Engineer: Here are the two sequences we start from, a bacterial transport protein and a nanobody placed against it.
Target, molybdate transport system substrate-binding protein: MKVLRLLSGGAAHGLVEQVRPAFEARTGCTLDGVFGAVGAMKARLLSGEPADLLVLSRALIDELALVGHVVAASIRDIGAVPTAVAVRTADAPPALETAGDLRTALRGADEIHFPDPELSTAGVHFAKVMRELGLWEPLADRLRPAPNGATAMSALAASTSARPIGCTQTTEILSTPGIVVAAPLPPGCALATTYTCAVTGHAAAPHEAEALITMLTSDADRSVRRALGFA
Starting nanobody, the first parent sequence: QVQLVESGGGLVQAGGSLRLSCAASGFTSTPLIAHWYRQAPGKEREWVAAIIIFSGITHYADSVKGRFTISRDNAKNTVYLQMNSLKPEDTAVYYCNVLALSATATLKFYWGQGTQVTVSA

The predicted pose of the binder on its target:
């Protein structure tokens, strides 16, 4: 039967799963999604992996549009996701109102979980923040990078150490059992990332891809997207 | 303006029950997570329970697991804490806390003023 192939950042995984039953029922397609770091999804596309639809950061979608890998007219924003600090549900959240508070909380942590510092939007940002705080190298043996945010949060949730802490996109924190958002990143450290859909330039199912874009971006479902963490 | 108003506190004998309510109003941002915290005199504020507003997924501190239940009624913009099998060590001021997302992708915590729960031996 028809298959729609999606390469997507992990931050949108929960929203895609929310929409999947209605999409499959309406179109008769099976949605075959791969979710992970946006840089990894981009690399899979560029290596020739077939895909009909992308969900990546706006910056990466714009980059791909400049070189002709996406249908420019199909580009639609889903919404913006803030990067946030996570702790296990039973742990007391540290003070996180200032950059100094964040520095203190990270110095007190025995494990620091975050997504890929080269391929994930949140991972790149968090590594930058850690370097600006002077903590990246001194805390190197406590760093616990993962291939993507969902994997990082699962590792945080499963941690048996005394004071683990994590950082990734709010949508990935909200979708992971056993952890909660402890706080936003403080002023001067904050990031919000716009996630964006586009049909690939050689989609085998371009009409079905447009149907999914409509479901992911419609004004009628704005409150659902907001509730899942997309502003 | 945003308001969180707790109610339902009071005096109860050990083994009894109370139901706390947190009524939310004035939000232009989207509530994502509601929490209950508590603070006994001379002690640090302690997290008690959380609920993810959209999914209804709940989380509990070990000290209250099995005795307390957090829930919400999204139509009434109200979060509840059902407290059963209360113990004297549950005596505290209980605070409602909500993490909300603005239209500009800013996360902010909002706190209620608290409601007193006193559990007598």
């Amino acid at each position: 039967m028809k298959v729609l192939r999606l390469l997507s950042g992990g931050a949108a995984h929960g929203l895609v799963e929310q929409v999947r039953p209605a999409f499959e029922a309406r179109t008769g397609c099976t949605l075959d999604g791969v979710f992970g770091a946006v840089g990894a999804m981009k690399a899979r596309l560029l290596s020739g992996e077939p895909a009909d639809l992308l969900v990546l950061s706006r910056a990466l979608i714009d980059e791909l549009a400049l070189v002709g890998h996406v249908v420019a007219a199909s580009i639609r924003d889903i919404g913006a996701v803030p990067t946030a600090v996570a702790v296990r549900t039973a742990d007391a959240p540290p003070a996180l109102e200032t950059a100094g508070d964040l520095r203190t909380a990270l110095r007190g942590a025995d494990e620091i979980h975050f997504p890929d510092p080269e391929l994930s939007t949140a991972g790149v940002h968090f590594a930058k923040v850690m370097r600006e705080l002077g903590l990246w190298e001194p805390l190197a043996d406590r760093l616990r990078p993962a291939p993507n945010g969902a994997t990082a949060m699962s590792a945080l949730a499963a941690s048996t150490s005394a004071r683990p802490i994590g950082c990734t996109q709010t949508t990935e924190i909200l979708s992971t059992p056993g952890i909660v958002v402890a706080a936003p990143l403080p002023p001067g450290c904050a990031l919000a990332t716009t996630y964006t859909c586009a049909v690939t330039g050689h989609a085998a199912a371009p009409h079905e891809a447009e149907a999914l874009i409509t479901m992911l971006t419609s004004d009628a479902d704005r409150s659902v997207r907001r509730a899942l963490g997309f502003a | 303006q945003v308001q969180l108003v707790e109610s339902g506190g009071g005096l109860v004998q050990a083994g009894g029950s109370l139901r706390l309510s947190c009524a939310a109003s004035g939000f232009t941002s989207t509530p994502l997570i509601a929490h209950w915290y508590r603070q006994a005199p001379g002690k640090e504020r302690e997290w008690v329970a959380a609920i993810i507003i959209f999914s209804g997924i709940t989380h509990y501190a070990d000290s209250v697991k099995g005795r307390f239940t957090i829930s919400r009624d999204n139509a009434k913009n109200t979060v509840y804490l059902q407290m059963n099998s209360l113990k004297p060590e549950d005596t505290a001021v209980y605070y409602c806390n909500v993490l909300a997302l603005s239209a500009t992708a800013t996360l902010k915590f909002y706190w209620g003023q608290g409601t007193q729960v006193t559990v007598s031996a």
What does the site look like?

Analyst: The target comes from Alphaproteobacteria, and the sequence may be only one domain of it. Proteins of this family capture molybdate for import into the cell. The site is mostly small and greasy: strand residues Ala80, Pro82 and Val180 to Pro184, helix residues Leu174, Ala227 and Leu228, and the loop from Gly229 to Ala231. Arg226 adds a positive charge, and exposed strand and loop backbone offers places for hydrogen bonds. All three CDRs of the nanobody touch this surface, as does framework Trp47. Numbers simply count along each chain, so they don't follow an antibody scheme.

Structures and effects here are all computed, not measured: each effect I describe rests on how a structure prediction model scores the interface. Whether any of these designs really binds is unknown.

Engineer: The first step is F109W, late in CDR3. What does the larger aromatic do?

Analyst: It brings a large predicted loss, so the parent sequence stays as it is. In the parent, the binder's Phe109 sits against target Ala182 and Ala183. With Trp109, the model no longer settles on a placement it trusts, so there are no new contacts to read. The likely reason is size: tryptophan is bulkier than phenylalanine, and this spot may have no room for it.

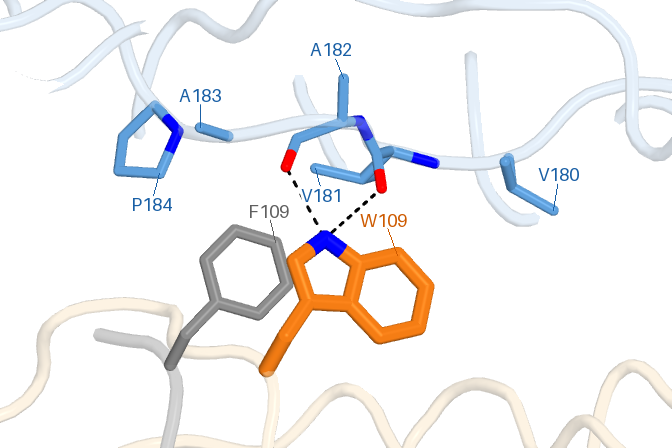
Close-up of F109W in the binder, with the old side chain in gray, the new one in orange and target residues Val180 to Pro184 in blue. These views use one predicted model apiece and draw its polar contacts as dashes; the text goes by what most predictions agree on, which may be fewer bonds.

Engineer: Next is L101F, in the middle of CDR3. Does an aromatic ring suit that position?

Analyst: The swap gives a predicted loss, plain rather than large, and Leu101 is kept. That leucine touches target Pro82, Gly229 and Ala231. Phe101 holds all three and adds Arg226 and Phe230, yet two contacts vanish elsewhere: binder Thr30 with Arg226, and binder Ala105 with Ala80. Perhaps the larger ring is accommodated only at its neighbors' expense.

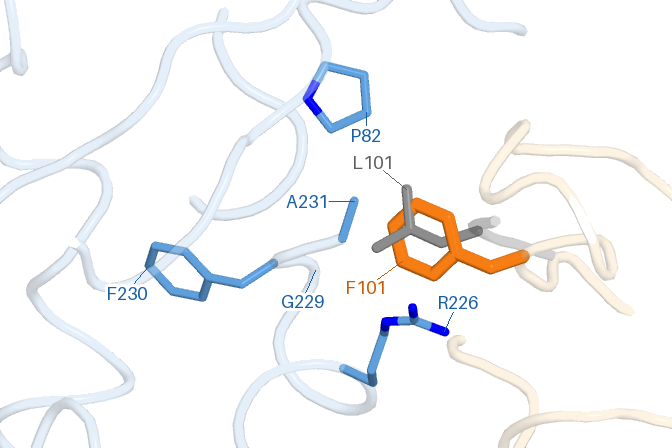
Close-up of L101F in the binder, with target residues Pro82, Arg226, Gly229, Phe230 and Ala231.

Engineer: Then L32F, in CDR1. How does phenylalanine fare there?

Analyst: Badly, with a large predicted loss, and the parent sequence is unchanged. Leu32 rests on target Ala227, a small helix residue. No reliable placement emerges for Phe32. Its extra bulk may be hard to fit here, though the contacts can't confirm that.

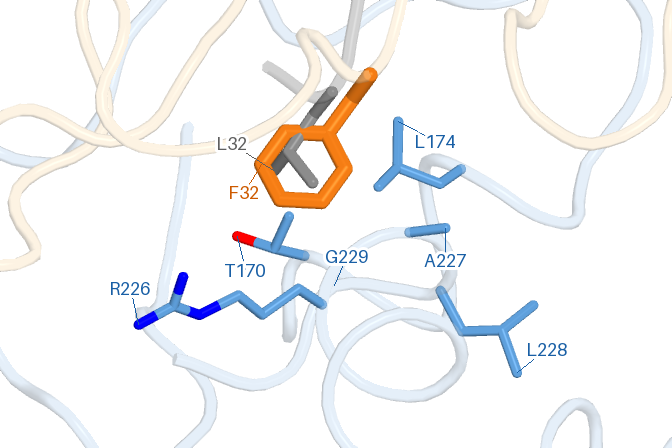
Close-up of L32F in the binder, with target residues Thr170, Leu174, Arg226, Ala227, Leu228 and Gly229.

Engineer: The next step joins three swaps, I52P/L101V/T104A, one in CDR2 and two in CDR3. What happens?

Analyst: A large loss is predicted, and none of the three is carried forward. Before the change, binder Ile52 touches target Leu174, Leu101 covers Pro82, Gly229 and Ala231, and Thr104 only grazes Ala231. Afterwards the model has no dependable pose for any of them. Valine and alanine are smaller than the residues they replace, and proline stiffens the chain, so lost contact is a fair guess. This step can't say which swap does the harm.

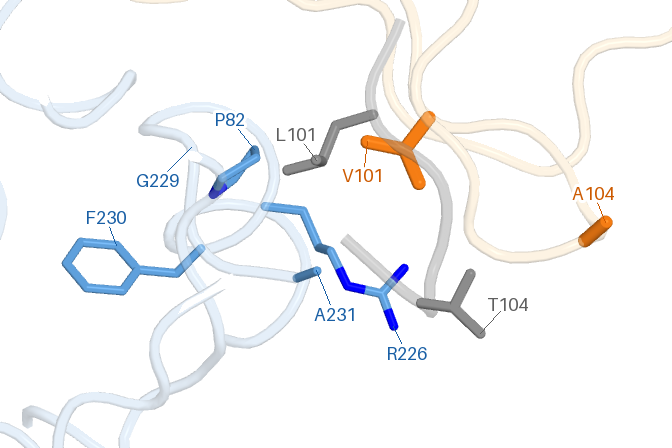
Close-up of L101V and T104A, laid onto the earlier design's pose, with target residues Pro82, Arg226, Gly229, Phe230 and Ala231.

Engineer: L101N comes alone. Can a polar side chain work at that CDR3 position?

Analyst: The prediction is a large loss, so leucine remains at 101. Asparagine is close to leucine in size but polar, and the model can't place it with confidence against Pro82, Gly229 and Ala231 of the target. The inference is that this greasy patch gives an amide too little in return for burying it.

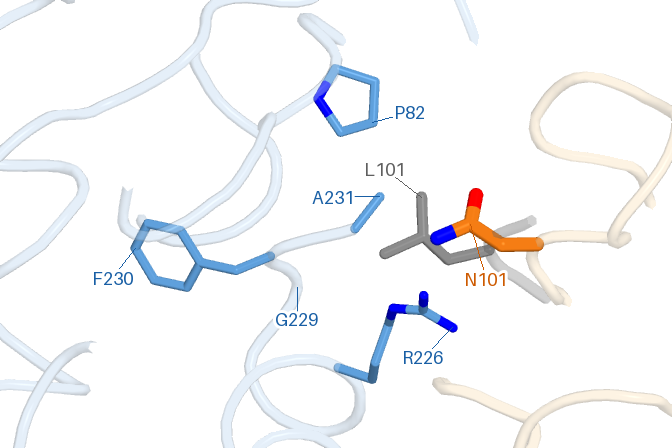
Close-up of L101N, laid onto the earlier design's pose, with target residues Pro82, Arg226, Gly229, Phe230 and Ala231.

Engineer: Now L32S/S102N/A105V, with one swap in CDR1 and two in CDR3. Where does that lead?

Analyst: To another large predicted loss, with the parent sequence kept. Leu32 and Ala105 of the binder contact target Ala227 and Ala80, while Ser102 makes only a marginal touch on Ala231. None of the replacements gets a trustworthy placement. Serine has less greasy surface than leucine to offer Ala227, which may contribute, but the three effects can't be separated.

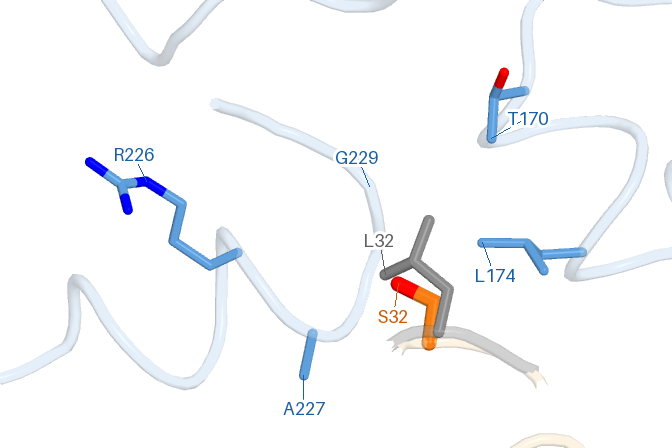
Close-up of L32S, laid onto the earlier design's pose, with target residues Thr170, Leu174, Arg226, Ala227 and Gly229.

Engineer: What about L32G/A103S/F109W, again across CDR1 and CDR3?

Analyst: The design falls far behind in the predictions, and nothing is adopted. Glycine removes the Leu32 side chain that meets target Ala227. Ala103 has only a slight touch on Arg226 and Ala231, and Phe109 lies on Ala182 and Ala183. The interface isn't placed reliably after the swaps. F109W alone already gives a large loss, so it may account for much of this one; the shares of the other two stay unknown.

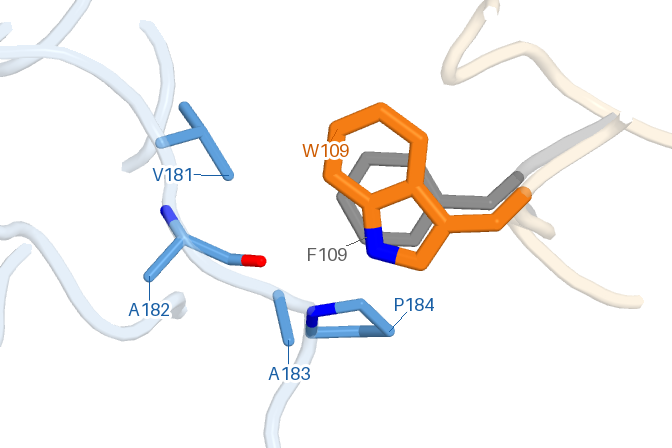
Close-up of F109W, laid onto the earlier design's pose, with target residues Val181, Ala182, Ala183 and Pro184.

Engineer: The next step is I33F/F54P/L101N, touching all three CDRs. How does it do?

Analyst: It is a large predicted loss, and the parent sequence stands. Ile33 touches target Leu174 and Val181, and Phe54 reaches Gln18, Val224, Ala227 and Leu228. Neither Phe33, Pro54 nor Asn101 has a confident position. L101N is costly by itself, so this result says little about the other two, although proline does give up the aromatic ring at 54.

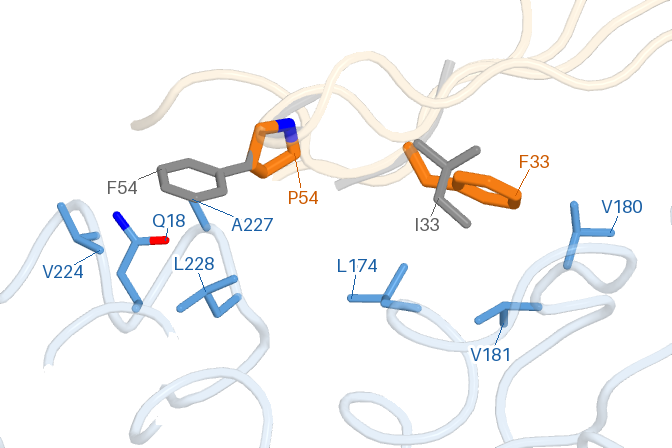
Close-up of I33F and F54P, laid onto the earlier design's pose, with target residues Gln18, Leu174, Val180, Val181, Val224, Ala227 and Leu228.

Engineer: I33P tests CDR1 position 33 alone. What is the result?

Analyst: A large loss in the predictions, leaving Ile33 in place. The isoleucine's contacts are with target Leu174 and Val181, and the model finds no firm pose once proline replaces it. Proline restricts the backbone and has a short side chain, which may disturb this part of CDR1.

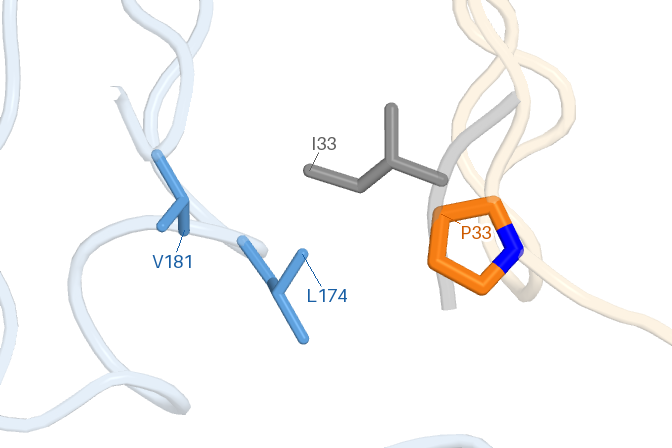
Close-up of I33P, laid onto the earlier design's pose, with target residues Leu174 and Val181.

Engineer: Next comes S55R in CDR2, where the serine has no steady contact with the target. Does a long, charged side chain change anything?

Analyst: Yes, there is a predicted gain, and S55R is carried forward into a new parent sequence. Arg55 forms hydrogen bonds with the target's Gln18 side chain and the backbone of Gly14. The neighboring Phe54 loses its touch on Val224, a cost that seems to be outweighed. A plausible reason is reach: arginine is long and polar enough to find partners that serine misses.

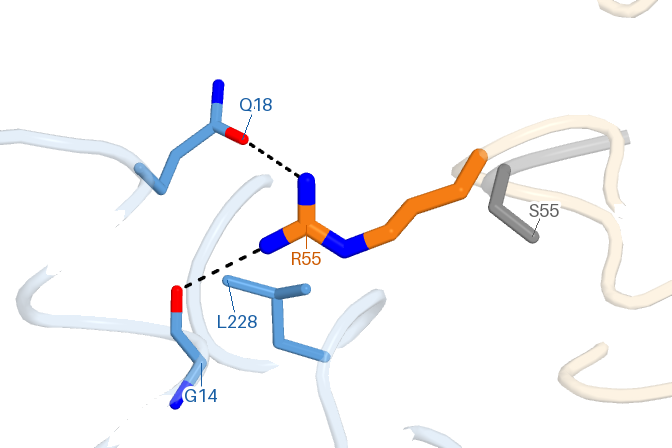
Close-up of S55R in the binder, with target residues Gly14, Gln18 and Leu228.

Engineer: With Arg55 in the parent sequence, the next step is F54S/I57E/T106E, two swaps in CDR2 and one in CDR3. What do they do together?

Analyst: Together they give a plain predicted loss, so the parent sequence keeps only S55R. Phe54 touches target Gln18, Ala227 and Leu228, whereas Ser54 retains just Ala227. Ile57 has no steady contact, and Glu57 gains one with Pro177. Position 106 has none before or after. Arg55 now hydrogen-bonds to the backbone of Leu174 and rests on Ser175. Losing the aromatic surface may outweigh those additions, but the contacts don't settle it.

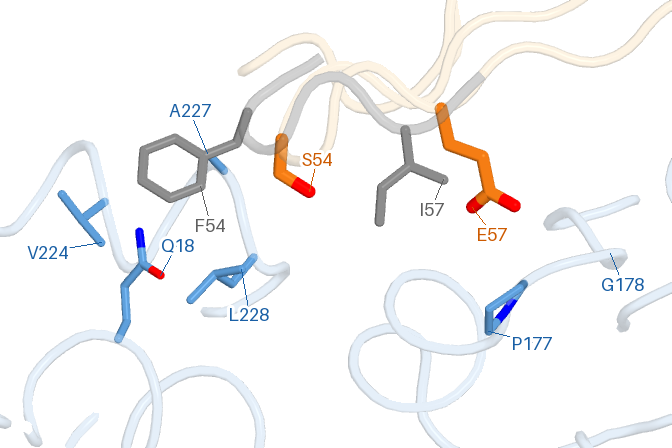
Close-up of F54S and I57E in the binder, with target residues Gln18, Pro177, Gly178, Val224, Ala227 and Leu228.

Engineer: Then L32F/H35F/L101H, with two swaps in CDR1 and one in CDR3?

Analyst: The predicted loss is large, and all three are dropped. In the current parent, Leu32 touches target Leu174 and Ala227, His35 touches Val180, and Leu101 keeps its place on Pro82, Gly229 and Ala231. The replacements have no pose worth trusting. L32F is already harmful alone, and histidine puts a polar ring where leucine was greasy, but the step doesn't isolate H35F or L101H.

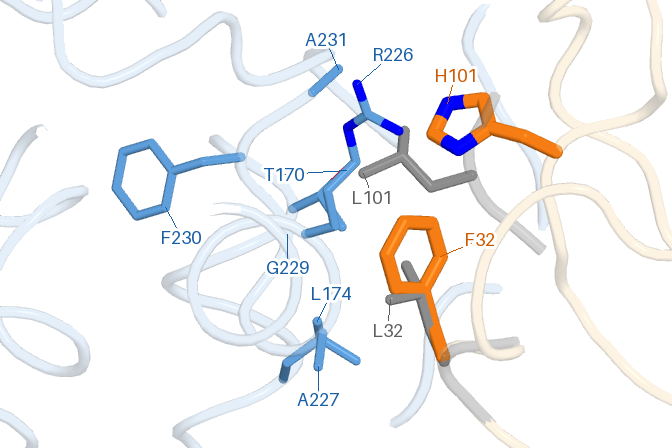
Close-up of L32F and L101H, laid onto the earlier design's pose, with target residues Thr170, Leu174, Arg226, Ala227, Gly229, Phe230 and Ala231.

Engineer: F54S now stands alone in CDR2. How does the parent sequence take it?

Analyst: Poorly: the predicted loss is large, and Phe54 stays. The phenylalanine's contacts with target Gln18, Ala227 and Leu228 have no confident replacement. Serine is small and polar, so it probably gives up that aromatic surface with nothing nearby to make up for it. The same swap costs less beside I57E/T106E, a hint that its effect depends on its companions.

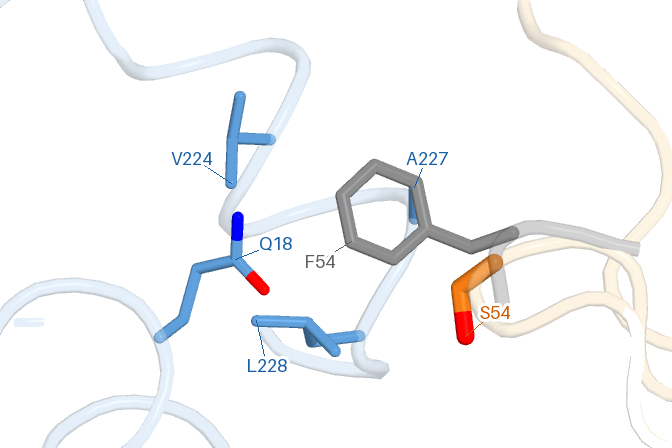
Close-up of F54S, laid onto the earlier design's pose, with target residues Gln18, Val224, Ala227 and Leu228.

Engineer: And F54M/L101Y/S102N, spanning CDR2 and CDR3?

Analyst: This is also a large loss by prediction, with no change to the parent sequence. Phe54 and Leu101 give up their established contacts, and Ser102 its faint one with target Ala231, for positions the model can't fix. Methionine is greasy but lacks the aromatic ring, and tyrosine is much larger than leucine. Either could matter, and the combination hides which does.

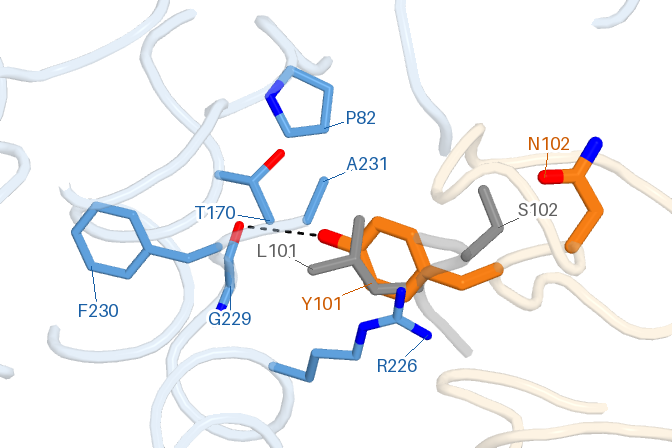
Close-up of L101Y and S102N in the binder, with target residues Pro82, Thr170, Arg226, Gly229, Phe230 and Ala231.

Engineer: The next step is I33E/F54S/I57E, with a glutamate in CDR1 and two swaps in CDR2. What do the predictions say?

Analyst: They show a large gain, and all three swaps join S55R in the new parent sequence. Glu33 keeps Ile33's contacts with target Leu174 and Val181, adds Val180, and hydrogen-bonds to the backbone of Val181. Glu57 touches Pro177 and hydrogen-bonds to the backbone of Gly178. Ser54 retains only Ala227, while Arg55 gains contact with Ser175. The new polar contacts probably repay what Phe54 gave up, but this step alone can't divide the credit.

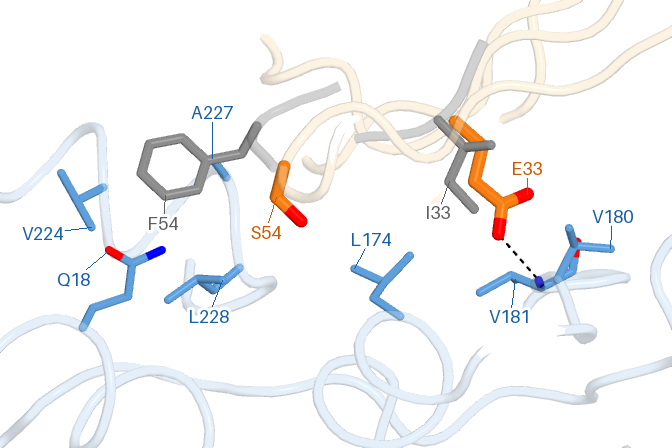
Close-up of I33E and F54S in the binder, with target residues Gln18, Leu174, Val180, Val181, Val224, Ala227 and Leu228.

Engineer: E33M then changes position 33 in that new parent. Is a greasy side chain of similar length enough?

Analyst: No, the predicted loss is large, and Glu33 is retained. Met33 still touches target Leu174, Val180 and Val181, but the hydrogen bond to the Val181 backbone is gone. Binder Phe109 gains a contact with Ala183, while His35 loses Val180. The simplest inference is that glutamate's polar group matters here beyond the surface it covers. This isolates Glu33's value within the current parent, though not that of Ser54 or Glu57.

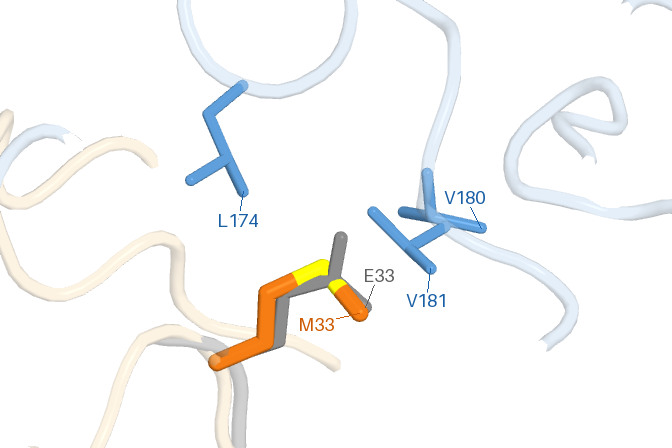
Close-up of E33M in the binder, with target residues Leu174, Val180 and Val181.

Engineer: Which sequence finishes as the overall best?

Analyst: The parent sequence carrying I33E/F54S/S55R/I57E, which is predicted to be far better than the start, with a confidently modelled interface.
Final nanobody: QVQLVESGGGLVQAGGSLRLSCAASGFTSTPLEAHWYRQAPGKEREWVAAIIISRGETHYADSVKGRFTISRDNAKNTVYLQMNSLKPEDTAVYYCNVLALSATATLKFYWGQGTQVTVSA

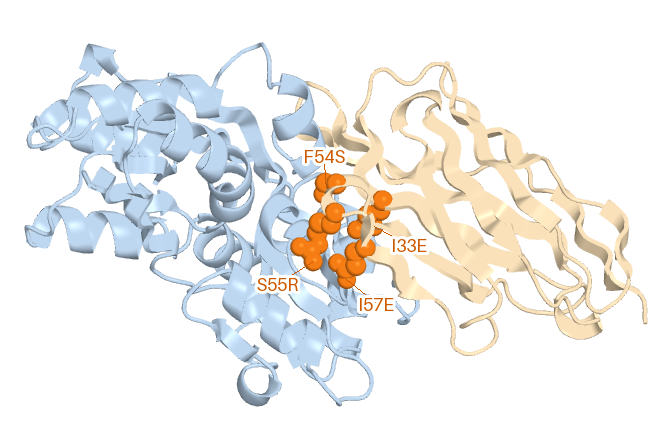
The whole final complex, with the target in pale blue, the binder in pale orange, and the side chains that differ from the start as orange spheres.

Engineer: So what does this target want from a binder?

Analyst: The predictions favor a greasy core with polar side chains placed where they can reach the target's backbone. In CDR1, position 33 favors glutamate, which combines contact with Leu174, Val180 and Val181 with a hydrogen bond to the Val181 backbone. Methionine there is costly in the final background, and proline was costly in the original one. Leucine suits position 32, beside Leu174 and Ala227. Phenylalanine alone is a large loss, while serine and glycine fail only in company, so their own effects are uncertain.

In CDR2, arginine at 55 is a gain by itself. Its partners shift as the design changes, ending with Ser175 and Pro177, so its reach may matter more than any single contact. Glutamate at 57 looks useful through Pro177 and the Gly178 backbone, but it is never tested alone. Serine at 54 needs the most care: it is harmful alone, yet present in the best design, so it is best seen as tolerated beside the right partners.

In CDR3, leucine at 101 fits the patch formed by Pro82, Gly229, Phe230 and Ala231. Asparagine there is a large loss and phenylalanine a plain one; valine, histidine and tyrosine appear only in losing combinations. Phenylalanine at 109 suits Ala182, and tryptophan is best avoided. Trp47, Leu99 and Leu107 also line the modelled interface, but no swap tests them, so keeping them is a cautious choice, not a demonstrated need.